Target, thioredoxin: MGQVLELTENNFDTEVLQSPVPVLVDFWAPWCGPCRMIAPVIEQLAQENPTGVKIGKVNVDDNQRLAAKYRIMSIPTILIFKNGEIVDTFIGVQSKQRLQEAIDRAKSPSQ

Starting binder, a nanobody: QVQLVESGGGLVQAGGSLRLSCAASGRTFIIADMGWFRQAPGKERESVAAIDWSDGDTHYADSVKGRFTISRDNSKNTVYLQMNSLKPEDTAVYYCAALARPRGNPNIYEIYWGQGTQVTVSS

A model of the two together, with the target as the first chain:
């Protein structure tokens, strides 16, 4: 069953940068109302994409160095990683359809 | 864009009280949330309290629950932090923060920070 991974400074390298599949990372904070609005969408994406992609979230309040490394100035911000590199960036509230399309692109072999 | 101006910091004896205010100015933004953060010397910045601008839901750090109260005045775009029963451990620079949506991009919420106000609690 696909679940949203809790990503932290301690596991980001292993779970995201060294991942054999693409990883969608939701940068959020508990005080962020708009972040809470998209949380159900992120959960749905994880459940509907149980293989071929990982879905995770980073609480920027608890992971300030990680947020600074990726220059997170807006929340929510979604980064999609493939082979340790950022391949898509979504700043702000996004529809499920746009995020699913990005997941599908990330799963596709690079041509 | 949103500009945040804090006031109300200062020096206070342990057990005392202070009330911080932060006014947001800007006519082209919709505020989603406002909150207070603090950074003590040699420590990372930490969340203290936050309030949802639409429904008034509040969040507090465990270390301040029961002592600090966040409130808002939507008509003035102002957030307040009432700090009671202050302890030396509350000594820090207190920063106001706002999450706001700019006019030109209705789906993007940017984080704005105030300049900070010093709170010093002496024993």
């Amino acid at each position: 069953m696909g679940q949203v991974l809790e990503l932290t400074e301690n596991n980001f390298d292993t779970e995201v940068l060294q991942s054999p599949v693409p990883v969608l990372v939701d940068f959020w904070a508990p005080w962020c109302g708009p972040c809470r609005m998209i949380a159900p969408v992120i959960e749905q994406l994880a459940q509907e994409n149980p293989t071929g992609v990982k879905i995770g979230k980073v609480n920027v309040d608890d992971n300030q160095r990680l947020a600074a490394k990726y220059r997170i100035m807006s929340i929510p911000t979604i980064l999609i990683f493939k082979n340790g590199e950022i391949v898509d960036t979504f700043i702000g509230v996004q529809s499920k359809q746009r995020l699913q399309e990005a997941i599908d692109r990330a799963k596709s072999p690079s041509q | 864009q949103v500009q945040l101006v804090e006031s109300g910091g200062g020096l206070v004896q342990a057990g005392g009280s202070l009330r911080l205010s932060c006014a947001a100015s800007g006519r082209t933004f919709i505020i989603a949330d406002m909150g207070w953060f603090r950074q003590a010397p040699g420590k990372e910045r930490e969340s203290v309290a936050a309030i949802d601008w639409s429904d008034g839901d509040t969040h507090y750090a465990d270390s301040v629950k029961g002592r600090f109260t966040i409130s808002r005045d939507n008509s003035k775009n102002t957030v307040y932090l009432q700090m009671n029963s202050l302890k030396p451990e509350d000594t820090a620079v207190y920063y106001c923060a706002a999450l706001a949506r700019p006019r030109g991009n209705p789906n993007i919420y940017e984080i704005y920070w105030g300049q900070g106000t010093q709170v010093t609690v002496s024993s």

Residues are numbered sequentially along each chain, not by an antibody scheme. All structures here are modeled, and every effect on binding is a prediction, not a measurement.

The site includes thioredoxin's active-site segment, Trp31 to Pro34, with Arg36 nearby. It extends over the target's Asp61 and Gln64, the loop from Met73 to Ile75, and Ile91 to Gln94. The nanobody meets this surface with all three CDRs and part of its framework. Each step modifies the parent sequence, the best design up to that point.

## Step 1: Positions 33 and 107

D33V + N107G is expected to hurt binding severely. In the parent, CDR1 Asp33 lies against target Trp31 and Cys32 and hydrogen-bonds to the Gly33 backbone, while CDR3 Asn107 pairs backbone to backbone with target Val93. The variant cannot be placed reliably. Valine has no polar side-chain group and glycine loosens a loop, so either could be responsible.

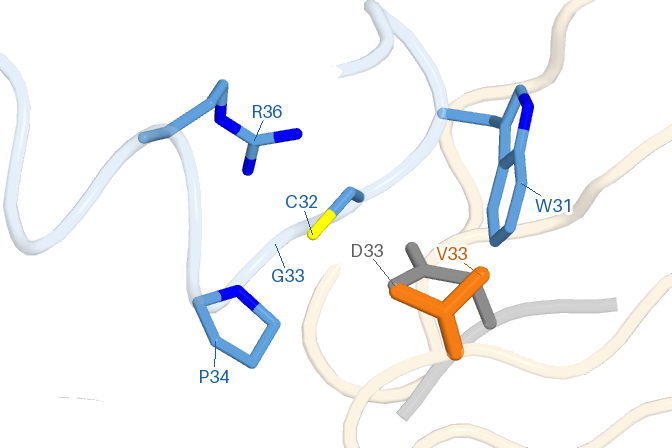
D33V beside target Trp31, Cys32 and Gly33, with the old side chain gray, the new one orange and target residues blue. Dashes in these pictures mark polar contacts in a single prediction; the text follows the consensus of the predictions, so the two can differ.

## Step 2: Positions 33 and 109

With D33E + Y109W, computed binding goes down sharply. The parent's CDR3 Tyr109 rests on target Pro34 and shares a backbone hydrogen bond with Ile75. The variant has no dependable binding mode. Both substitutions keep the general chemistry but add size, which may crowd the area around target Gly33 and Pro34.

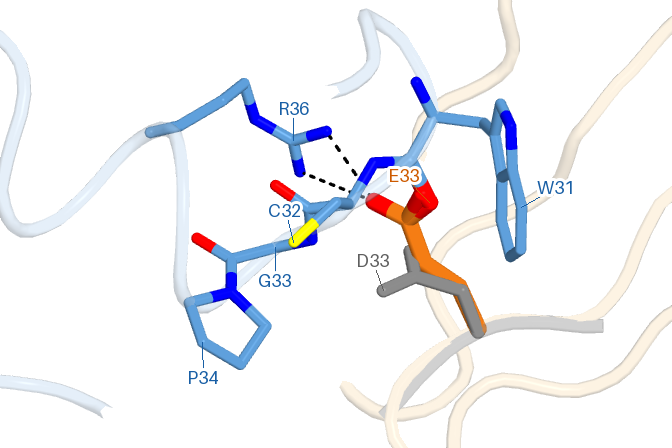
D33E with target Trp31, Cys32, Gly33 and Pro34.

## Step 3: Positions 104 and 109

G104S + Y109F ranks better and becomes the parent sequence. Phe109 keeps tyrosine's contacts with target Pro34 and Ile75, and CDR3 position 104 has no lasting target contact as either residue. Removing a hydroxyl may suit these nonpolar surroundings, or serine may restrain the loop, but the contacts do not explain the gain.

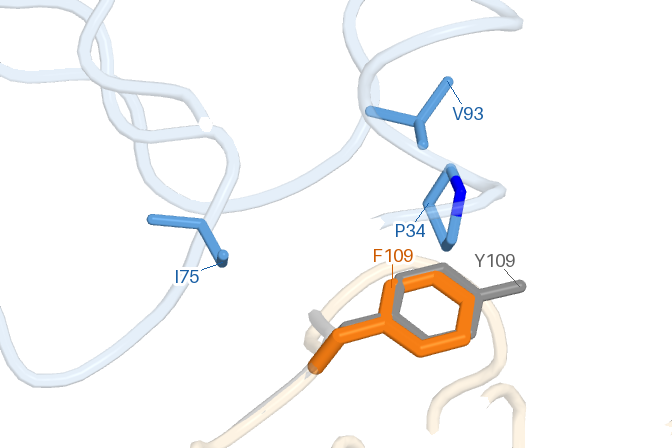
Y109F with target Pro34, Ile75 and Val93.

## Step 4: Positions 99 and 109

The predicted effect of L99M + F109L is strongly negative. The parent's CDR3 Leu99 nestles among target Trp31, Cys32, Pro34 and Ile75, and Phe109 also covers Pro34. Both replacements are hydrophobic, yet the modeled placement becomes uncertain. Shape probably matters too: methionine is unbranched and flexible, and leucine lacks a flat ring.

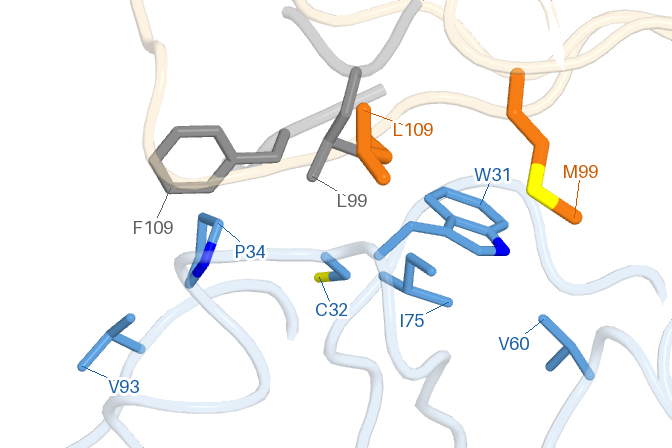
F109L + L99M among target Trp31, Cys32, Pro34 and Ile75.

## Step 5: Positions 59 and 109

H59S + F109S ranks far worse. No credible complex emerges. CDR2 His59 only grazes target Arg36 in the parent, so the likelier cause is the loss of Phe109, whose cover over target Pro34 a small polar serine cannot supply.

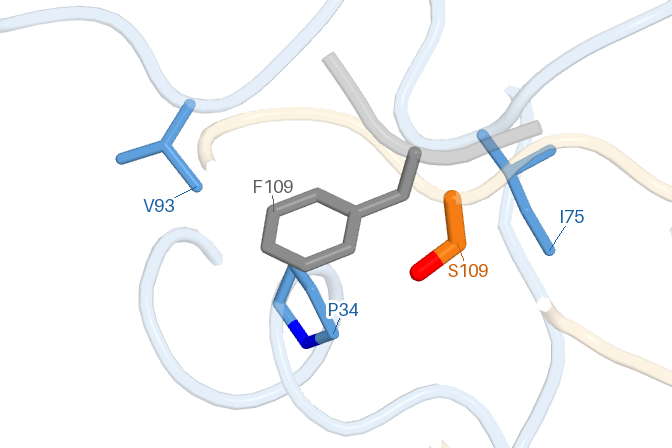
F109S with target Pro34, Ile75 and Val93.

## Step 6: Positions 33 and 109

D33N + F109Y is predicted to be harmful. Asn33 keeps aspartate's contacts and adds a hydrogen bond to the target's Trp31 backbone. Tyr109 retains Pro34 and Ile75, and its backbone now also bonds to target Ser74. The added bonds do not account for the decline, which could reflect the lost charge, the restored hydroxyl or both.

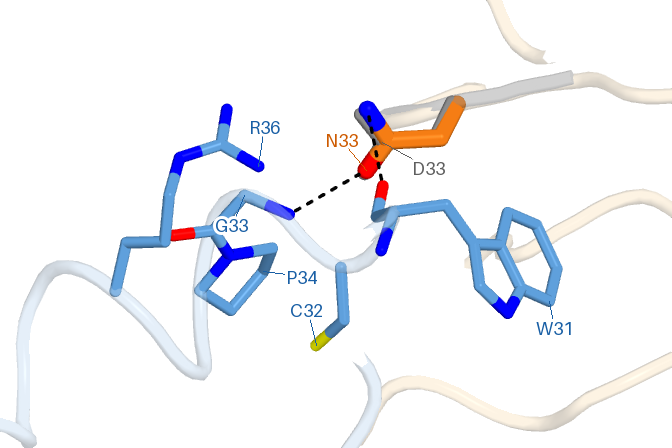
D33N beside target Trp31, Cys32 and Gly33.

## Step 7: Positions 33 and 107

Computed binding falls steeply with D33A + N107Q. The model cannot settle on an arrangement of the two proteins. Alanine lacks the carboxylate that Asp33 offers the target's Gly33 backbone, and glutamine lengthens the side chain beside target Val93. The former is a plausible cause, though it is not tested alone.

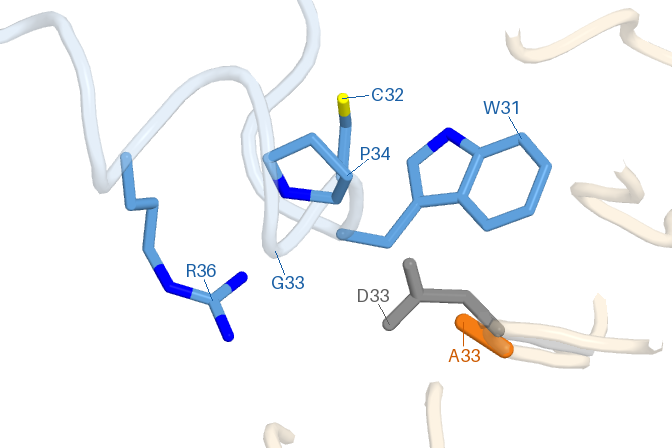
D33A with target Trp31, Cys32, Gly33 and Pro34.

## Step 8: Positions 108 and 111

I108W + I111L is expected to hurt substantially. In the parent's CDR3, Ile108 leans on target Ile91, while Ile111 touches Trp31 and Ile75 and pairs with the Met73 backbone. The variant's position on the target is unresolved. Tryptophan may be too bulky, and losing two beta-branched residues may disfavor the extended backbone such pairing uses.

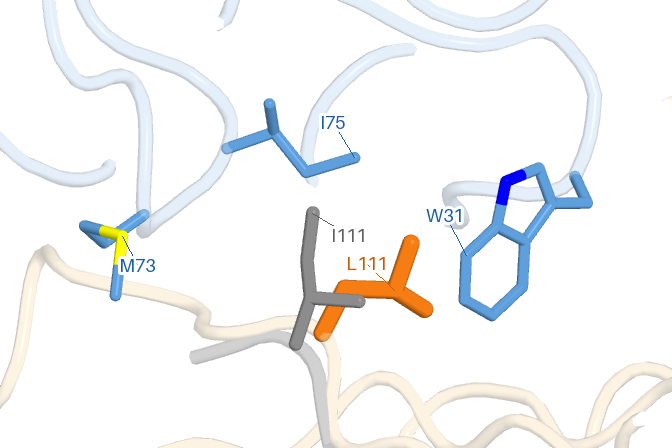
I111L laid onto the earlier design's pose, with target Trp31, Met73 and Ile75.

## Step 9: Positions 52 and 109

For D52G + F109Y, the predicted effect is negative. CDR2 Asp52 forms a salt bridge with target Arg36, whereas Gly52 has no stable partner. Tyr109 preserves the contacts with target Pro34 and Ile75. The missing salt bridge is a reasonable explanation, although tyrosine, also present in step 6, may contribute.

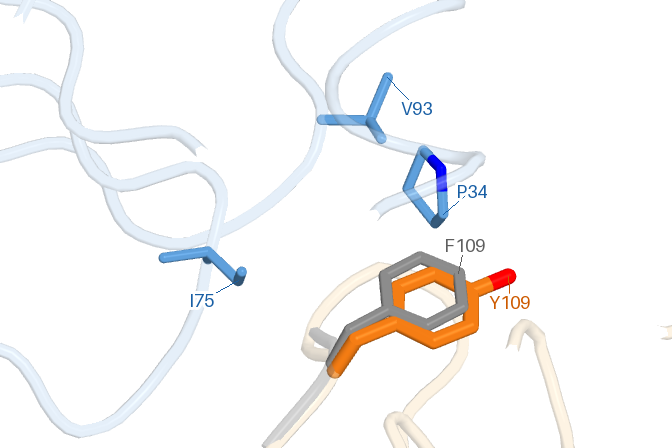
F109Y with target Pro34, Ile75 and Val93.

## Step 10: Positions 99 and 107

L99R + N107G ranks much worse than the parent. Arg99 trades leucine's nonpolar contacts for a salt bridge with target Asp61, while Gly107 keeps the backbone bond to Val93.

The nanobody shifts, and its framework gains contacts with target Gln64 and Arg65. Meanwhile binder Ala32 leaves target Pro34, and binder Asp33 loses Cys32 and its bond to Gly33. A charged residue at the hydrophobic center appears to cost more than the new salt bridge returns.

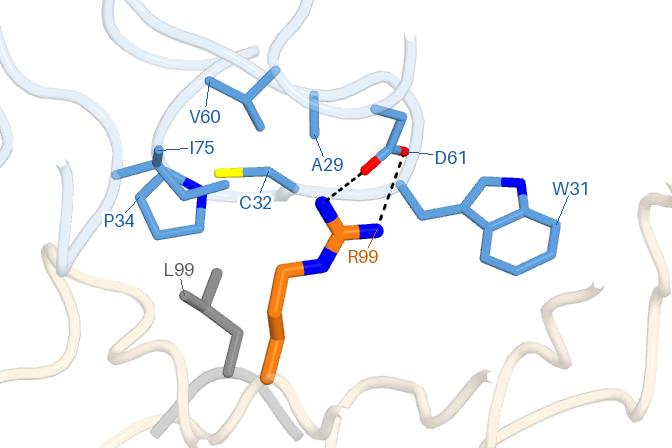
L99R among target Trp31, Cys32, Pro34, Asp61 and Ile75.

## Step 11: Positions 32 and 33

A32L + D33E is predicted to be very harmful. The parent's Ala32 sits against target Pro34, and enlarging both it and Asp33 leaves no trustworthy model of the complex. Together with step 2, this suggests that glutamate is too long to stand in for aspartate next to target Gly33.

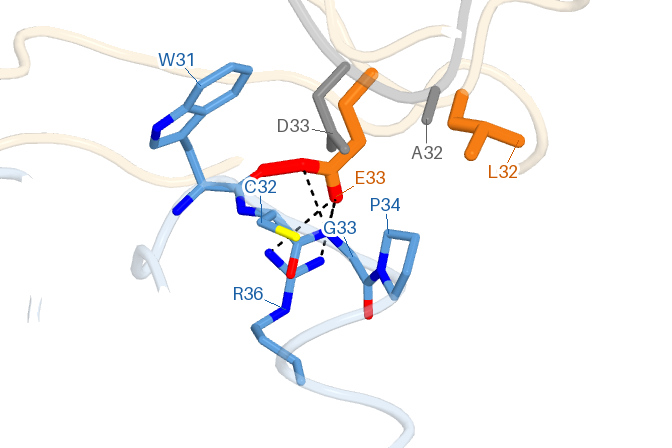
D33E + A32L beside target Trp31, Cys32, Gly33 and Pro34.

## Step 12: Positions 50 and 59

With A50W + H59F, computed binding goes down a long way. CDR2 Trp50 contacts target Trp31 as alanine does, and Phe59 meets Arg36 more fully than histidine. However, binder Ile111 loses its backbone bond to target Met73. The added bulk may prevent CDR3 from seating closely.

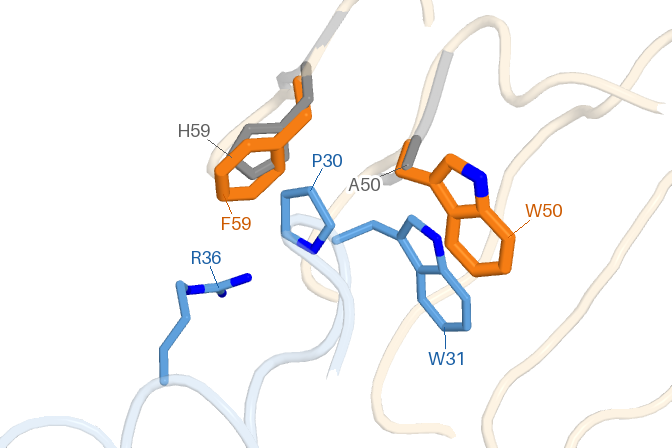
H59F + A50W with target Pro30, Trp31 and Arg36.

## Step 13: Positions 107 and 108

N107D + I108A is expected to hurt. Asp107 loses the backbone bond to target Val93, and Ala108 gives up isoleucine's firm contact with Ile91. Both now only brush this stretch of the target. A new charge and a shorter hydrophobic side chain could each loosen this edge of the interface.

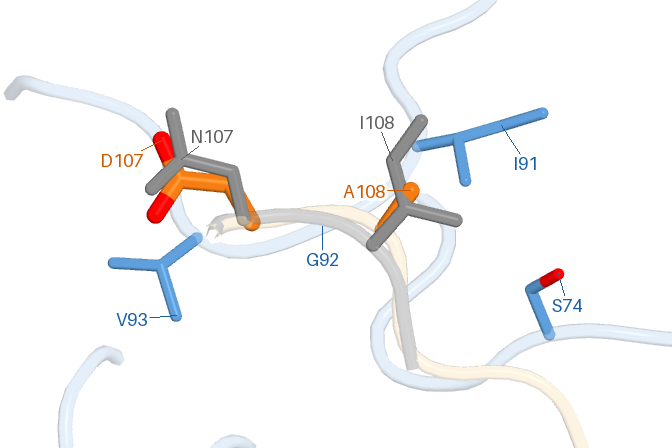
I108A + N107D near target Ile91, Gly92 and Val93.

## Step 14: Positions 98 and 109

A98R + F109E has a large negative predicted effect. The variant finds no convincing placement. The parent's CDR3 Ala98 makes only marginal contact with target Trp31, and arginine adds bulk and charge there. Glutamate replaces the ring over target Pro34 with a carboxylate, which is probably costly to bury.

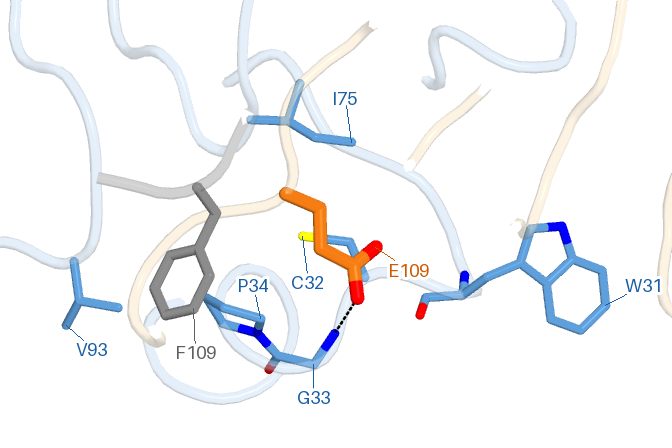
F109E with target Pro34, Ile75 and Val93.

## Step 15: Positions 105 and 110

N105Q + E110R is expected to help, and both substitutions enter the parent sequence. CDR3 position 105 makes no consistent target contact before or after, and Arg110 skims target Met73 and Ser74 just as glutamate does. Despite the charge reversal, the contacts offer no explanation.

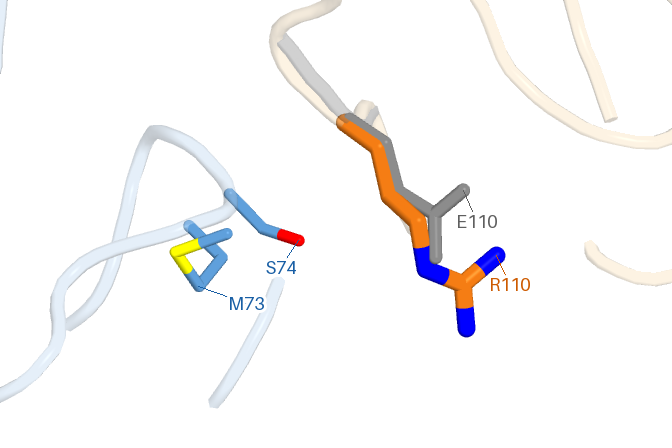
E110R beside target Met73 and Ser74.

## Step 16: Positions 32 and 110

Computed binding goes up with A32S + R110N, which gives a new parent sequence. Asn110 hydrogen-bonds to target Ser74, which arginine only skims, while Ser32 touches target Pro34 more lightly than alanine. Binder Phe109 also gains contact with target Val93, and Ile111 with Met73. The short amide may draw CDR3 closer, though its effect is not separated from that of Ser32.

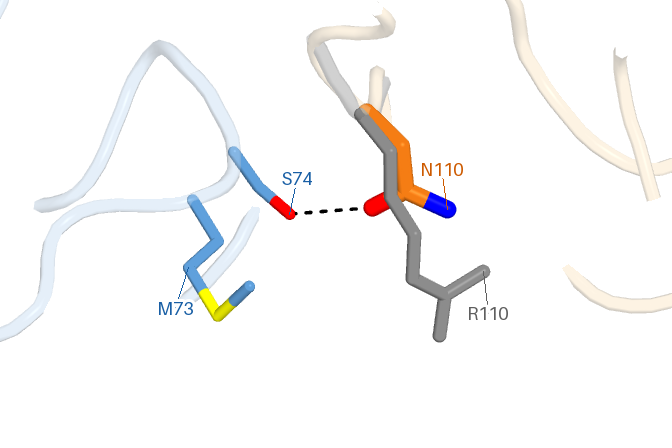
R110N beside target Met73 and Ser74.

## Step 17: Positions 32 and 50

S32Y + A50D ranks worse. Tyr32, like serine, has little contact with target Pro34, and Asp50 still lies against target Trp31. The contacts change too little to explain the loss, but a charge against the indole ring may be unfavorable.

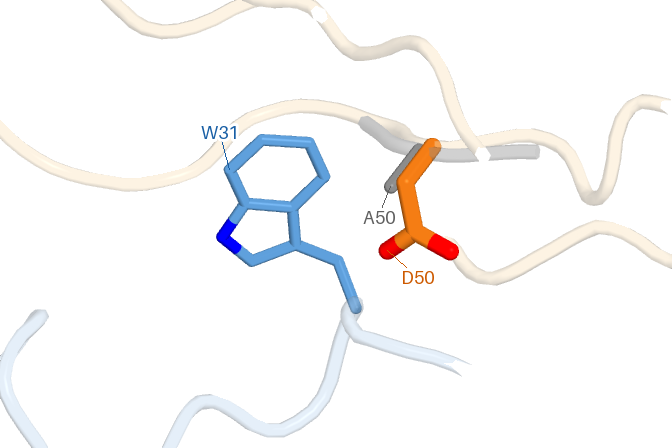
A50D beside target Trp31.

## Final design

The best design is the step 16 sequence, which carries A32S + G104S + N105Q + Y109F + E110N relative to the start. It ranks far better in predicted binding, and its interface is modeled with confidence.

Final binder: QVQLVESGGGLVQAGGSLRLSCAASGRTFIISDMGWFRQAPGKERESVAAIDWSDGDTHYADSVKGRFTISRDNSKNTVYLQMNSLKPEDTAVYYCAALARPRSQPNIFNIYWGQGTQVTVSS

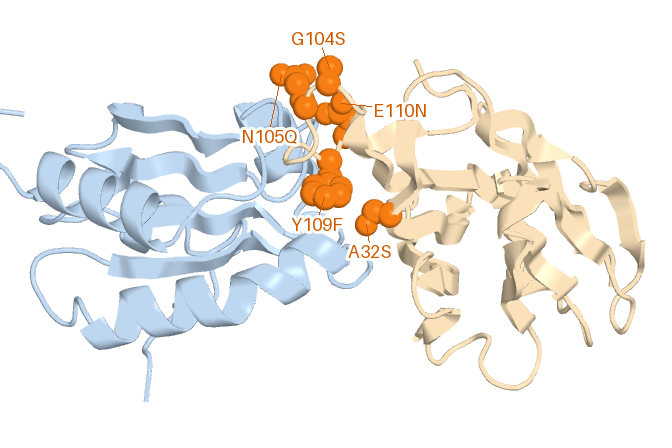
The final complex, with the target pale blue, the binder pale orange and side chains that differ from the start as orange spheres.

## What the target wants

The predictions favor a closely fitted nonpolar cover over thioredoxin's Trp31, Pro34 and Ile75. The binder supplies it with leucine at 99, phenylalanine at 109 and isoleucine at 111, supported by Phe37, Ala50 and Ala97 around Trp31. Binder Ile108 extends the cover to target Ile91.

Polar contacts hold the edges. The backbones of binder residues 107, 109 and 111 pair with target Val93, Ile75 and Met73, respectively, and framework Arg45 bonds through its backbone to Gln64. The favored side chains are short: Asp33 for the target's Gly33 backbone, Asp52 for Arg36 and Asn110 for Ser74.

Because substitutions are tested in pairs, rules for single positions remain inferences. The predictions argue against replacing binder Asp33 or Asp52, placing charge at 50, 99 or 109, adding bulk at 32 or 50, and shrinking 108 or 109. Even conservative exchanges in the hydrophobic center accompany large predicted losses, whereas each improved design keeps a ring at 109 and leaves Leu99 and Ile111 in place.